The binder covers a surface of helix, strands and loops, with nonpolar patches set among charged residues, on a peptidase dimerization domain-containing protein from Gammaproteobacteria.

The target sequence is: LAIGVVTAINGASRGIIELTGKAGHAGTTPMDLRRDALAAAAEIILAVERRARAEPELVATVGHIETPGGAGNTVPGKVQMTLDLRSP

The starting binder is a nanobody (VHH): QVQLVESGGGLVQAGDSLTLSCAASGRTSGILITGWFRQHPGKEREFVASIFWILGSTYYADSVKGRFTISRDDVKNMVYLQMNSLKPEDTAVYYCAALAIELSGGIWELYLYWGQGTQVTVSS

This is the structural model for those sequences.
Amino acid sequence: LAIGVVTAINGASRGIIELTGKAGHAGTTPMDLRRDALAAAAEIILAVERRARAEPELVATVGHIETPGGAGNTVPGKVQMTLDLRSP
Amino acid sequence: QVQLVESGGGLVQAGDSLTLSCAASGRTSGILITGWFRQHPGKEREFVASIFWILGSTYYADSVKGRFTISRDDVKNMVYLQMNSLKPEDTAVYYCAALAIELSGGIWELYLYWGQGTQVTVSS
């Protein structure tokens, strides 16, 4: 997919979320033209946190995140992270 | 469960505009992301646009950027796709989709929900 949403494993409590954006040079990609996969991942992380804190029977963890091929001067075009959903 | 219903499709001429709507109902509190996909005849569904729940960030496929705009109305639980400068290659069935956290059978899981689709046809 061309956007920072990669399909989660449907029906899975423990899985890998892949996000696909568009890599770019950090110094030359205007903010309004960015497709930053890591910024998108952060929004998912916060949404998951908010949902779990509002639900006493849900604990949710992003235990691992990486930017394959990433560099400090690069807008990330791909993120992989794990999501673990369970009841306490 | 989440139910998604698309509307607003139809037959238009190249250069015209259309607005698609997606109504979400049911257990919408678990929705993380809502978006639009499209399926051209004989091809697989492809991503069009998405909007994230927390900050409202939007993302677009290269083929539609600058012409399509995704937006949402949190009060009405609606997501919209404004399609401007339509081209014959935009002809497709357009699907609303939502990624949500759901409790099903005692197990917390991620689900990707789909609407039934709405046809958009752009004649030259």

All structures and binding outcomes here are computational estimates, and none has been measured. Residues are numbered sequentially along each chain, not by an antibody scheme. Each design mutates the current lead, initially the starting nanobody, and mutations carry forward only when a design replaces it.

Binder Leu32 in CDR1 rests on target Ala47 and Val48, while Leu110 in CDR3 touches target Ile17 and Leu83 and pairs backbones with Ala12. What does Leu32Phe/Leu110Gln do? It ranks far worse. Gln110 adds a backbone bond to target Gly11 but leaves Ile17, and Phe32 loses target Val48. The added hydrogen bonding probably cannot replace the nonpolar packing.

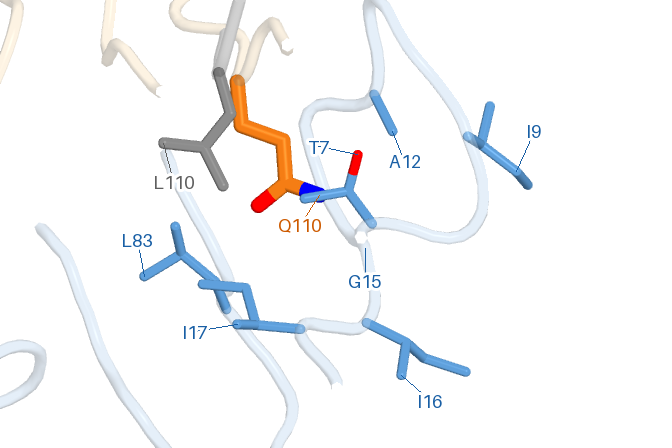
Leu110Gln near target Ala12, Ile17 and Leu83, with the old side chain gray, the new one orange and target residues blue. In every panel, a dashed line is a polar contact in that particular model; only those that persist from model to model count as bonds in the text.

In CDR2, Phe52 covers target Val5, Ala40, Glu43 and Ile44, and binder Leu55 and Ser57 hydrogen-bond to that glutamate. In CDR3, Ile101 meets target Val48, Arg51 and Leu85. How does Phe52Arg/Leu55Ile/Ser57Pro/Ile101Pro fare? It is far inferior by the score. The complex cannot be modelled reliably, so contacts offer no explanation, though two prolines could distort the loops.

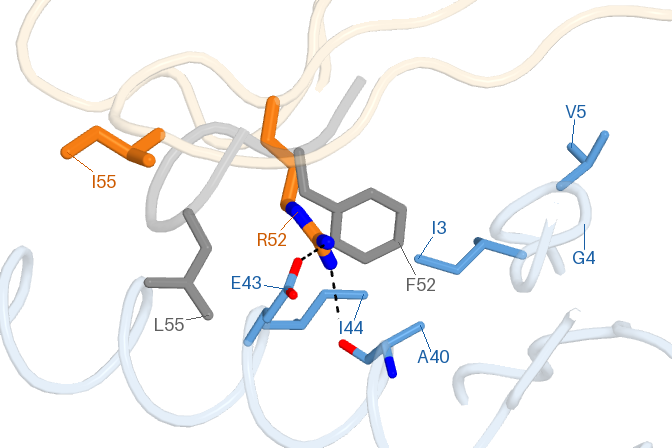
Phe52Arg/Leu55Ile beside target Val5, Ala40, Glu43 and Ile44.

What about Tyr59Gln, at a CDR2 tyrosine that only grazes target Arg35, Asp36, Ala40 and Glu43? The mutation is predicted to be damaging. Gln59 brushes target Asp36 and Ala40, while binder residues 52, 54 and 55 lose contacts, suggesting that the ring helps position CDR2.

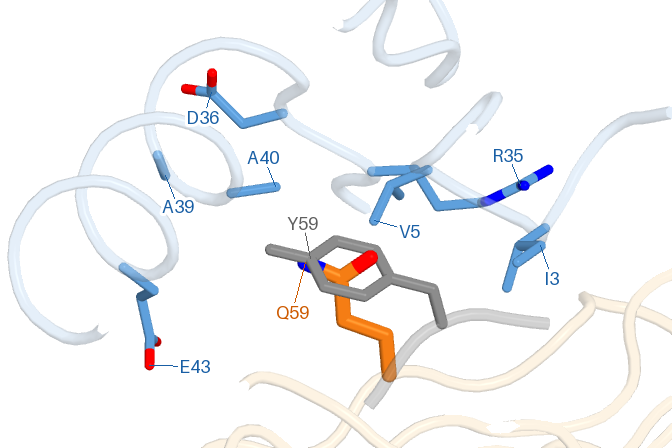
Tyr59Gln near target Arg35, Asp36, Ala40 and Glu43.

And if the same tyrosine becomes aliphatic, with Tyr59Ile? This also ranks worse. Ile59 skims target Gly4, Arg35 and Ala40, and binder Ile33 and Phe52 lose target Ile44 and Val5, respectively. Hydrophobicity alone apparently does not substitute for tyrosine.

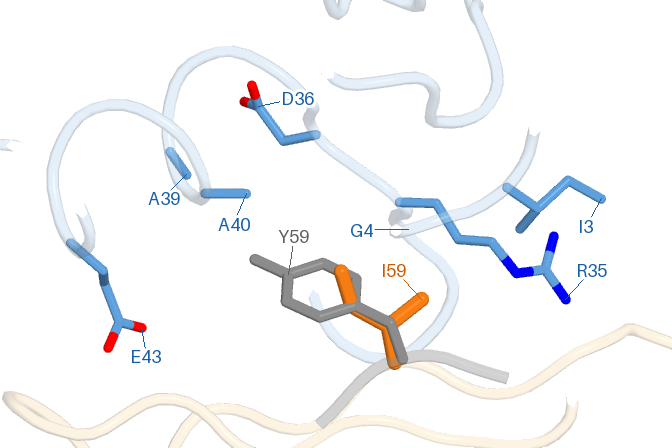
Tyr59Ile near target Gly4, Arg35 and Ala40.

Ile54 in CDR2 lies against Leu46 and Ala47 on the target helix. What follows from shifting its branch point with Ile54Leu? The design ranks better and becomes the current lead. Leu54 keeps both partners and adds target Glu43, while binder Trp53 gains target Ala47 and Arg50. Leucine's shape seems to seat the loop better on the helix, despite some packing lost elsewhere.

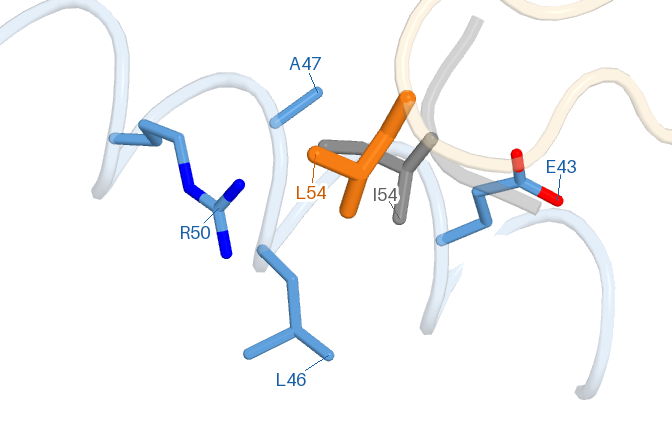
Ile54Leu against target Glu43, Leu46, Ala47 and Arg50.

Binder Tyr59 now contacts target Ile3 and Ala40, and binder Ile101 contacts target Val48 and Leu85. Where does Tyr59Phe/Ile101Gln land? It ranks far worse, with no dependable model of the complex. A polar amide between nonpolar residues may be costly, but its effect cannot be separated from removing the tyrosine hydroxyl.

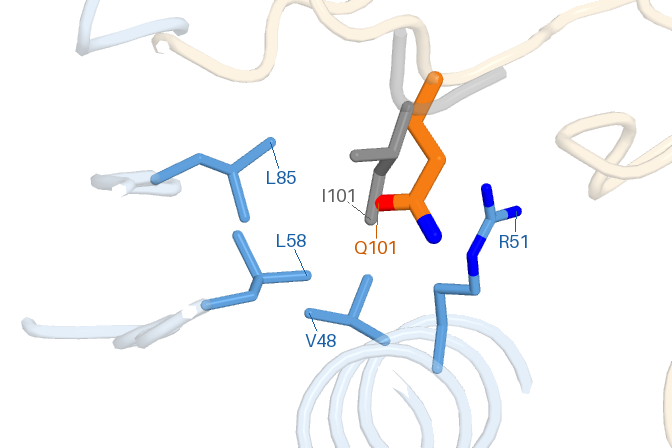
Ile101Gln among target Val48, Arg51, Leu58 and Leu85.

What happens when Ser57Asn/Tyr59Pro replaces that tyrosine along with the serine bonded to target Glu43? The pair is predicted to be severely damaging. Asn57 loses the hydrogen bond, and Pro59 keeps target Ile3 but not Ala40. Serine's short hydroxyl plausibly suits the carboxylate, and proline may also strain the backbone.

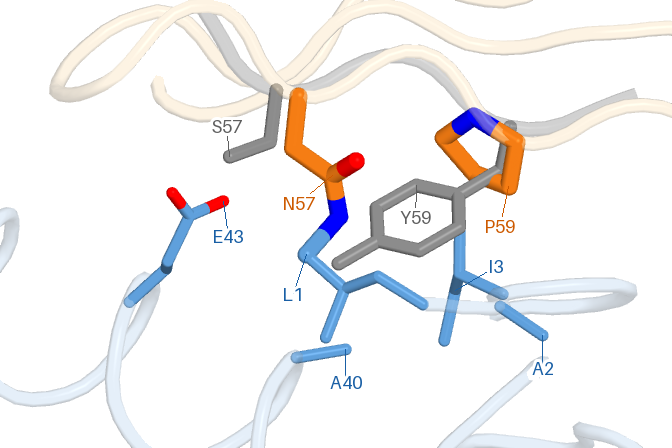
Ser57Asn/Tyr59Pro near target Ile3, Ala40 and Glu43.

Ser29 in CDR1 bonds through its backbone to target Arg51, and Ser50 in CDR2 bonds to the backbone of target Ile3. How does Ser29Asp/Ser50Arg compare? It is inferior by the score. Asp29 forms a salt bridge with target Arg51, but Arg50 of the binder trades its hydrogen bond for packing, and binder Trp53 and Leu54 lose helix contacts. The bulky arginine may displace CDR2.

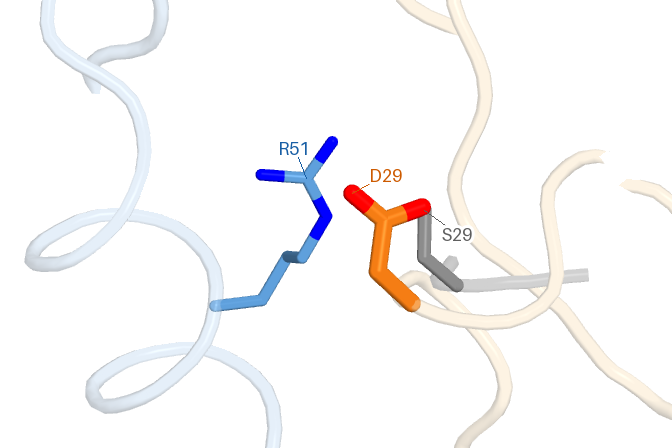
Ser29Asp beside target Arg51.

Gly30 in CDR1 hardly reaches target Arg51, while the backbone of Leu112 in CDR3 bonds to target Asn10. What comes of Gly30Phe/Leu112Gln? It is superior by the score and takes over as the current lead. Phe30 lies against target Ala47 and Arg51, whereas Gln112 only brushes target Ile3, Gly4 and Val6. The ring's added packing could explain this, although neither mutation is tested alone.

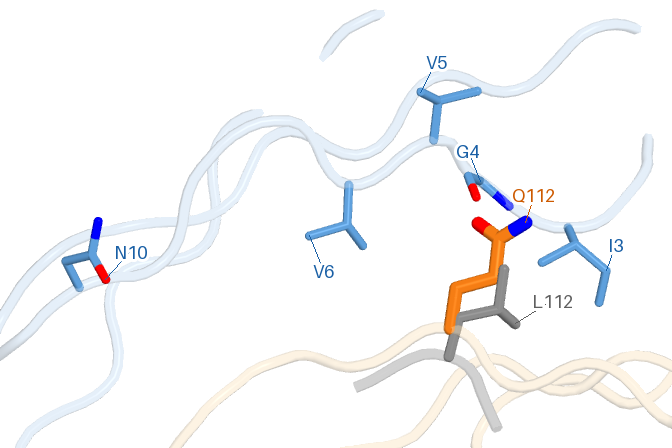
Leu112Gln near target Ile3, Gly4, Val6 and Asn10.

With that ring on the helix and binder Ser57 still bonded to target Glu43, what does Phe30Leu/Ser57Asp do? It ranks far worse, and the binder's placement is too uncertain to read contacts. Repulsion between Asp57 and target Glu43 is a reasonable guess, perhaps compounded by losing the ring.

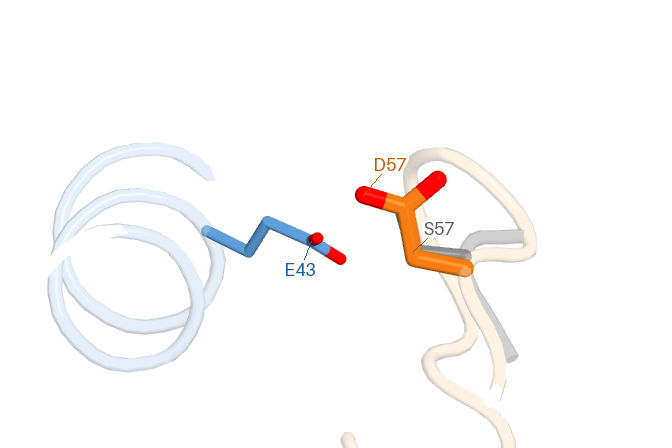
Ser57Asp beside target Glu43.

Suppose only the ring resting on target Ala47 and Arg51 changes: how does Phe30Asp fare? It is predicted to be highly damaging. Asp30 makes a salt bridge with target Arg51, but binder Leu32 and Leu99 lose nonpolar contacts as packing shifts. This position appears to benefit more from a broad nonpolar face than from a complementary charge.

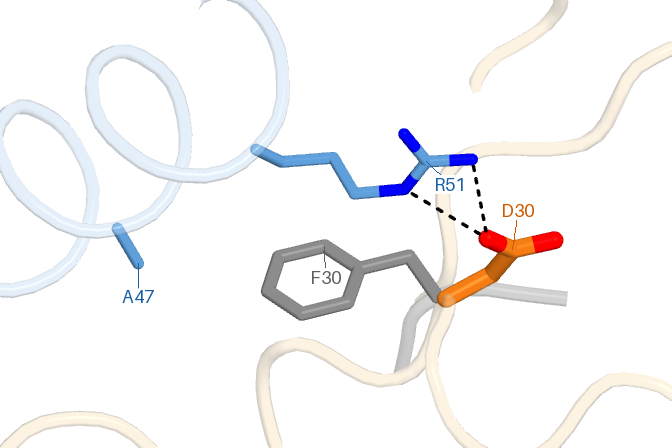
Phe30Asp beside target Ala47 and Arg51.

Binder Ile33 touches target Ile44, and binder Phe52 spans target Ala40, Glu43 and Ile44. In CDR3, Leu110 meets target Val6, Ile17 and Leu83, while binder Tyr111 has no consistent partner. What is the effect of Ile33Ala/Phe52Val/Leu110Phe/Tyr111Gly? The combination is predicted to be advantageous and becomes the current lead. Ala33 makes no lasting contact and Val52 retains only target Glu43, but Phe110 pairs backbones with target Ala12 and spreads over Ala12, Arg14, Gly15, Ile17, Leu83 and Leu85. Binder Leu99 picks up target Ile44. Fuller coverage of the strands may outweigh the trimmed side chains, though the four mutations share the credit.

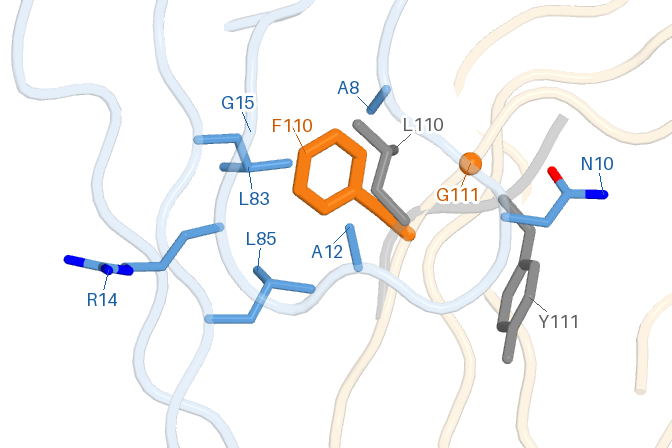
Leu110Phe/Tyr111Gly near target Asn10, Ala12, Arg14, Gly15, Leu83 and Leu85.

Binder Leu54 now touches target Glu43, Leu46, Ala47 and Arg50, and binder Leu55 holds Glu43 through packing and a backbone bond. How does Leu54Trp/Leu55Met compare? It ranks worse. Trp54 leaves target Glu43, Met55 loses the backbone bond, and binder Trp53 and Gly56 also give up helix contacts. The larger or longer side chains probably unsettle a closely fitted turn.

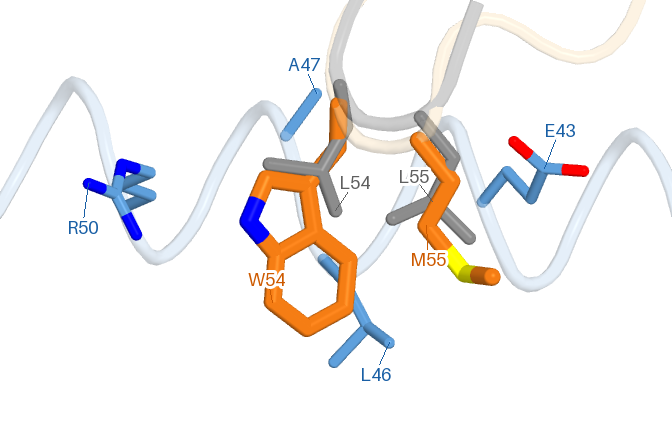
Leu54Trp/Leu55Met against target Glu43, Leu46, Ala47 and Arg50.

The backbone of binder Ile31 bonds to target Arg51, binder Leu99 touches target Ile17 and Ile44, and binder Phe110 covers the strands. Nearby in CDR3, Trp108 sits among target Glu55, Glu57, Leu58, Leu85 and Ser87. What does Ile31Glu/Leu99Met/Trp108Lys/Phe110Leu bring? The design is inferior by the score. Glu31 loses the bond, while Met99 adds target Ile3. Lys108 preserves tryptophan's hydrogen bonds but leaves target Glu55 and Leu85, and Leu110 keeps only target Gly15, Ile17 and Leu83. Losing two aromatic surfaces is a likely contributor.

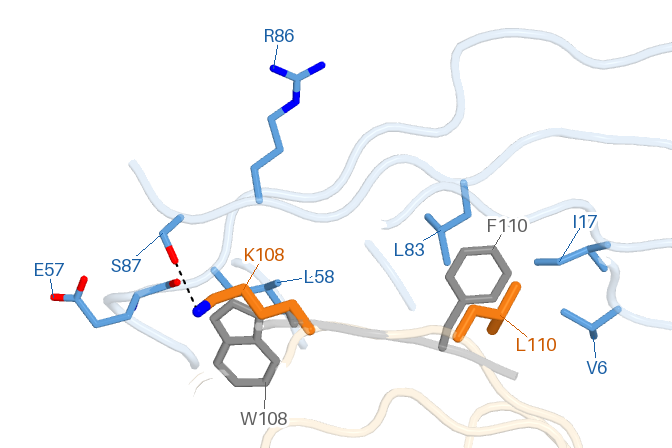
Trp108Lys/Phe110Leu near target Ile17, Glu57, Leu58, Leu83 and Ser87.

Trp53 in CDR2 leans on target Ala47, Arg50 and Arg51. What about Trp53His? It is predicted to be tolerated, ranking about the same, and the current lead stays. His53 merely grazes target Glu43, so tryptophan's contacts seem to add little overall.

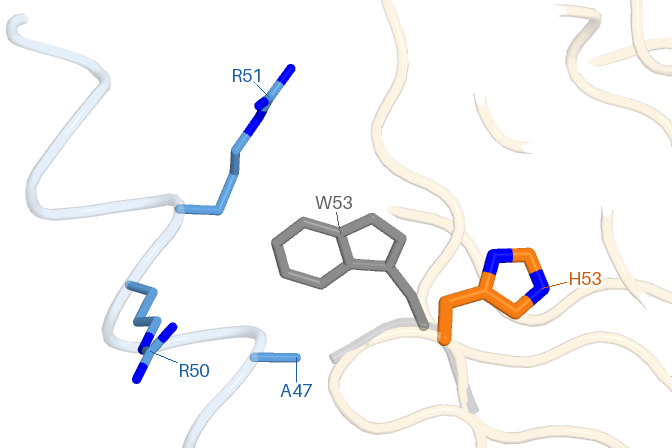
Trp53His beside target Ala47, Arg50 and Arg51.

Next door, how does Leu54Asp fare in place of the leucine spanning target Glu43, Leu46, Ala47 and Arg50? It ranks worse. Asp54 keeps target Ala47 and forms a salt bridge with Arg50, but loses Glu43 and Leu46, and binder Trp53 loses its helix packing. The charge pair probably cannot repay the lost packing, especially near the target's acidic Glu43.

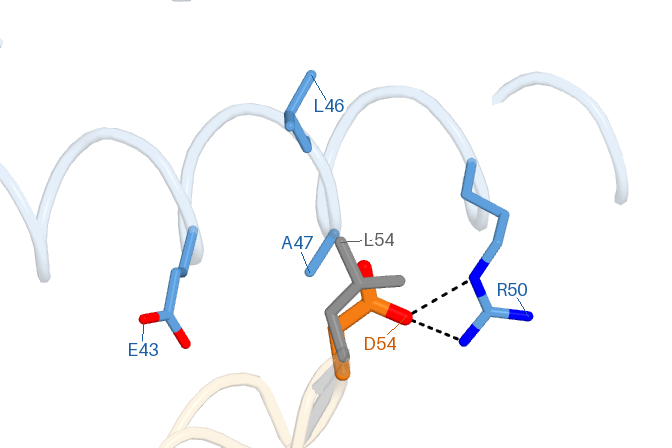
Leu54Asp against target Glu43, Leu46, Ala47 and Arg50.

In CDR3, Glu109 lies on target Gly11 and Ala12, and binder Gly111 skims target Asn10. What results from Glu109Ser/Gly111Ile? It is far inferior by the score. Ser109 keeps only target Gly11, Ile111 finds no stable partner, and binder Leu99 loses target Ile17 and Ile44. The loop may be reshaped, although glycine is unlikely to be essential, since earlier leads carry tyrosine there.

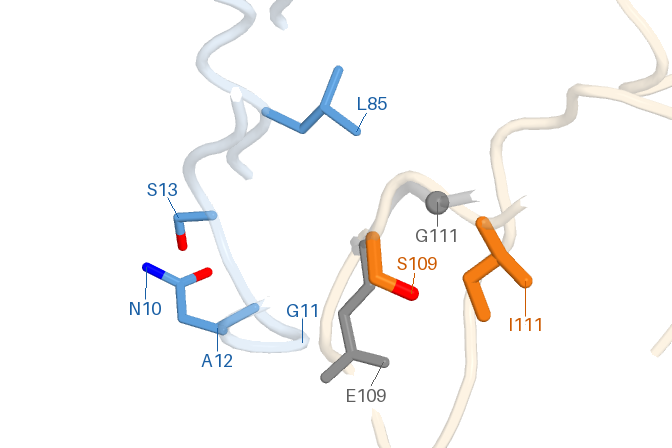
Glu109Ser/Gly111Ile near target Asn10, Gly11 and Ala12.

Binder Leu32 contacts target Ala47 and Val48, along the helix that binder Leu54 also covers. Where does Leu32Gly/Leu54Pro land? The pair is predicted to be strongly damaging. Gly32 scarcely reaches the helix, and Pro54 keeps target Glu43 and Leu46 but loses Ala47 and Arg50. Removing both leucines presumably leaves the area around target Ala47 poorly covered.

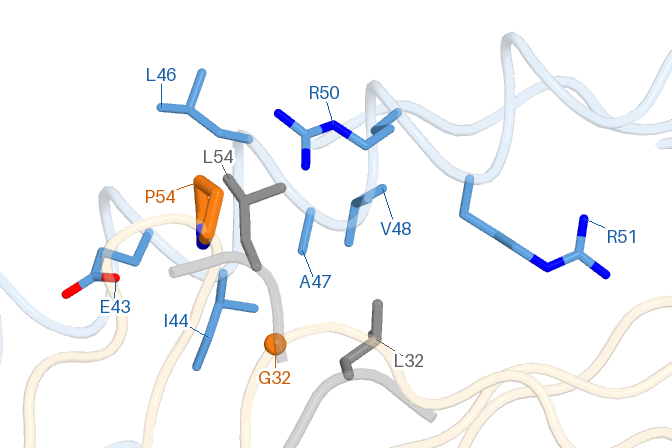
Leu32Gly/Leu54Pro along target Glu43, Leu46, Ala47, Val48 and Arg50.

With binder Trp53 beside target Arg50 and Arg51, and binder Phe110 over target Ile17, Leu83 and Leu85, what does Trp53Glu/Phe110Arg do? It ranks worse. Glu53 forms no salt bridge, and Arg110 keeps only target Gly15 and Leu83. Because position 53 tolerates histidine, the charge on the nonpolar strand patch is the likelier cause, though glutamate may contribute.

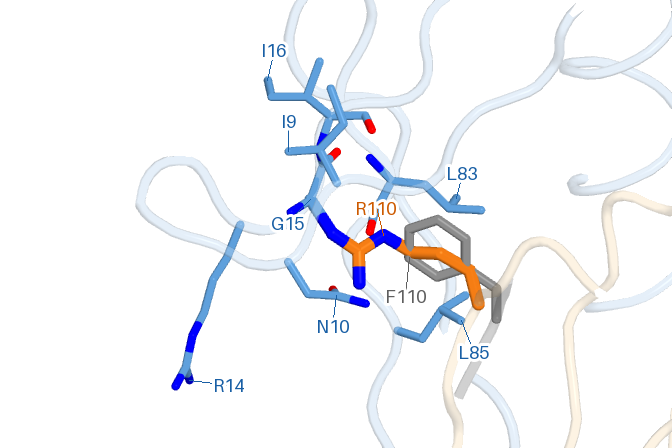
Phe110Arg near target Arg14, Gly15, Leu83 and Leu85.

The best design overall carries Gly30Phe/Ile33Ala/Phe52Val/Ile54Leu/Leu110Phe/Tyr111Gly/Leu112Gln. It ranks far better than the starting nanobody, and its interface is predicted with confidence.

Its sequence is: QVQLVESGGGLVQAGDSLTLSCAASGRTSFILATGWFRQHPGKEREFVASIVWLLGSTYYADSVKGRFTISRDDVKNMVYLQMNSLKPEDTAVYYCAALAIELSGGIWEFGQYWGQGTQVTVSS

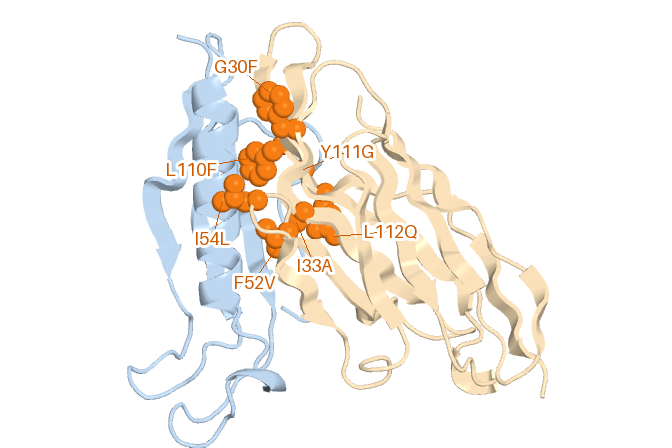
The whole final complex, with the target pale blue, the binder pale orange and side chains that differ from the start as orange spheres.

The predictions favor a binder that covers both the target's helix and its strands with well-fitted nonpolar side chains. On the helix, that means binder Phe30 against target Arg51, binder Leu54 over target Leu46 and Ala47, and probably binder Leu32 on target Val48. Tyr59 appears to support CDR2, where Ser57 and the backbone of residues 55 and 56 hydrogen-bond to target Glu43. Over the strands and adjoining loops, the favored CDR3 has aromatic Trp108 and Phe110 with aliphatic Leu99 and Ile101, though that evidence comes from combined mutations. Binder position 53 accepts histidine, and 33, 52 and 111 can be small, at least alongside Phe110.

The predictions disfavor trading packing at binder position 30 or 54 for a salt bridge, or replacing Tyr59 with glutamine or isoleucine. Less directly, they argue against prolines in CDR2, extra bulk at 54, an acid at 57, and polar or charged side chains at 101 and 110.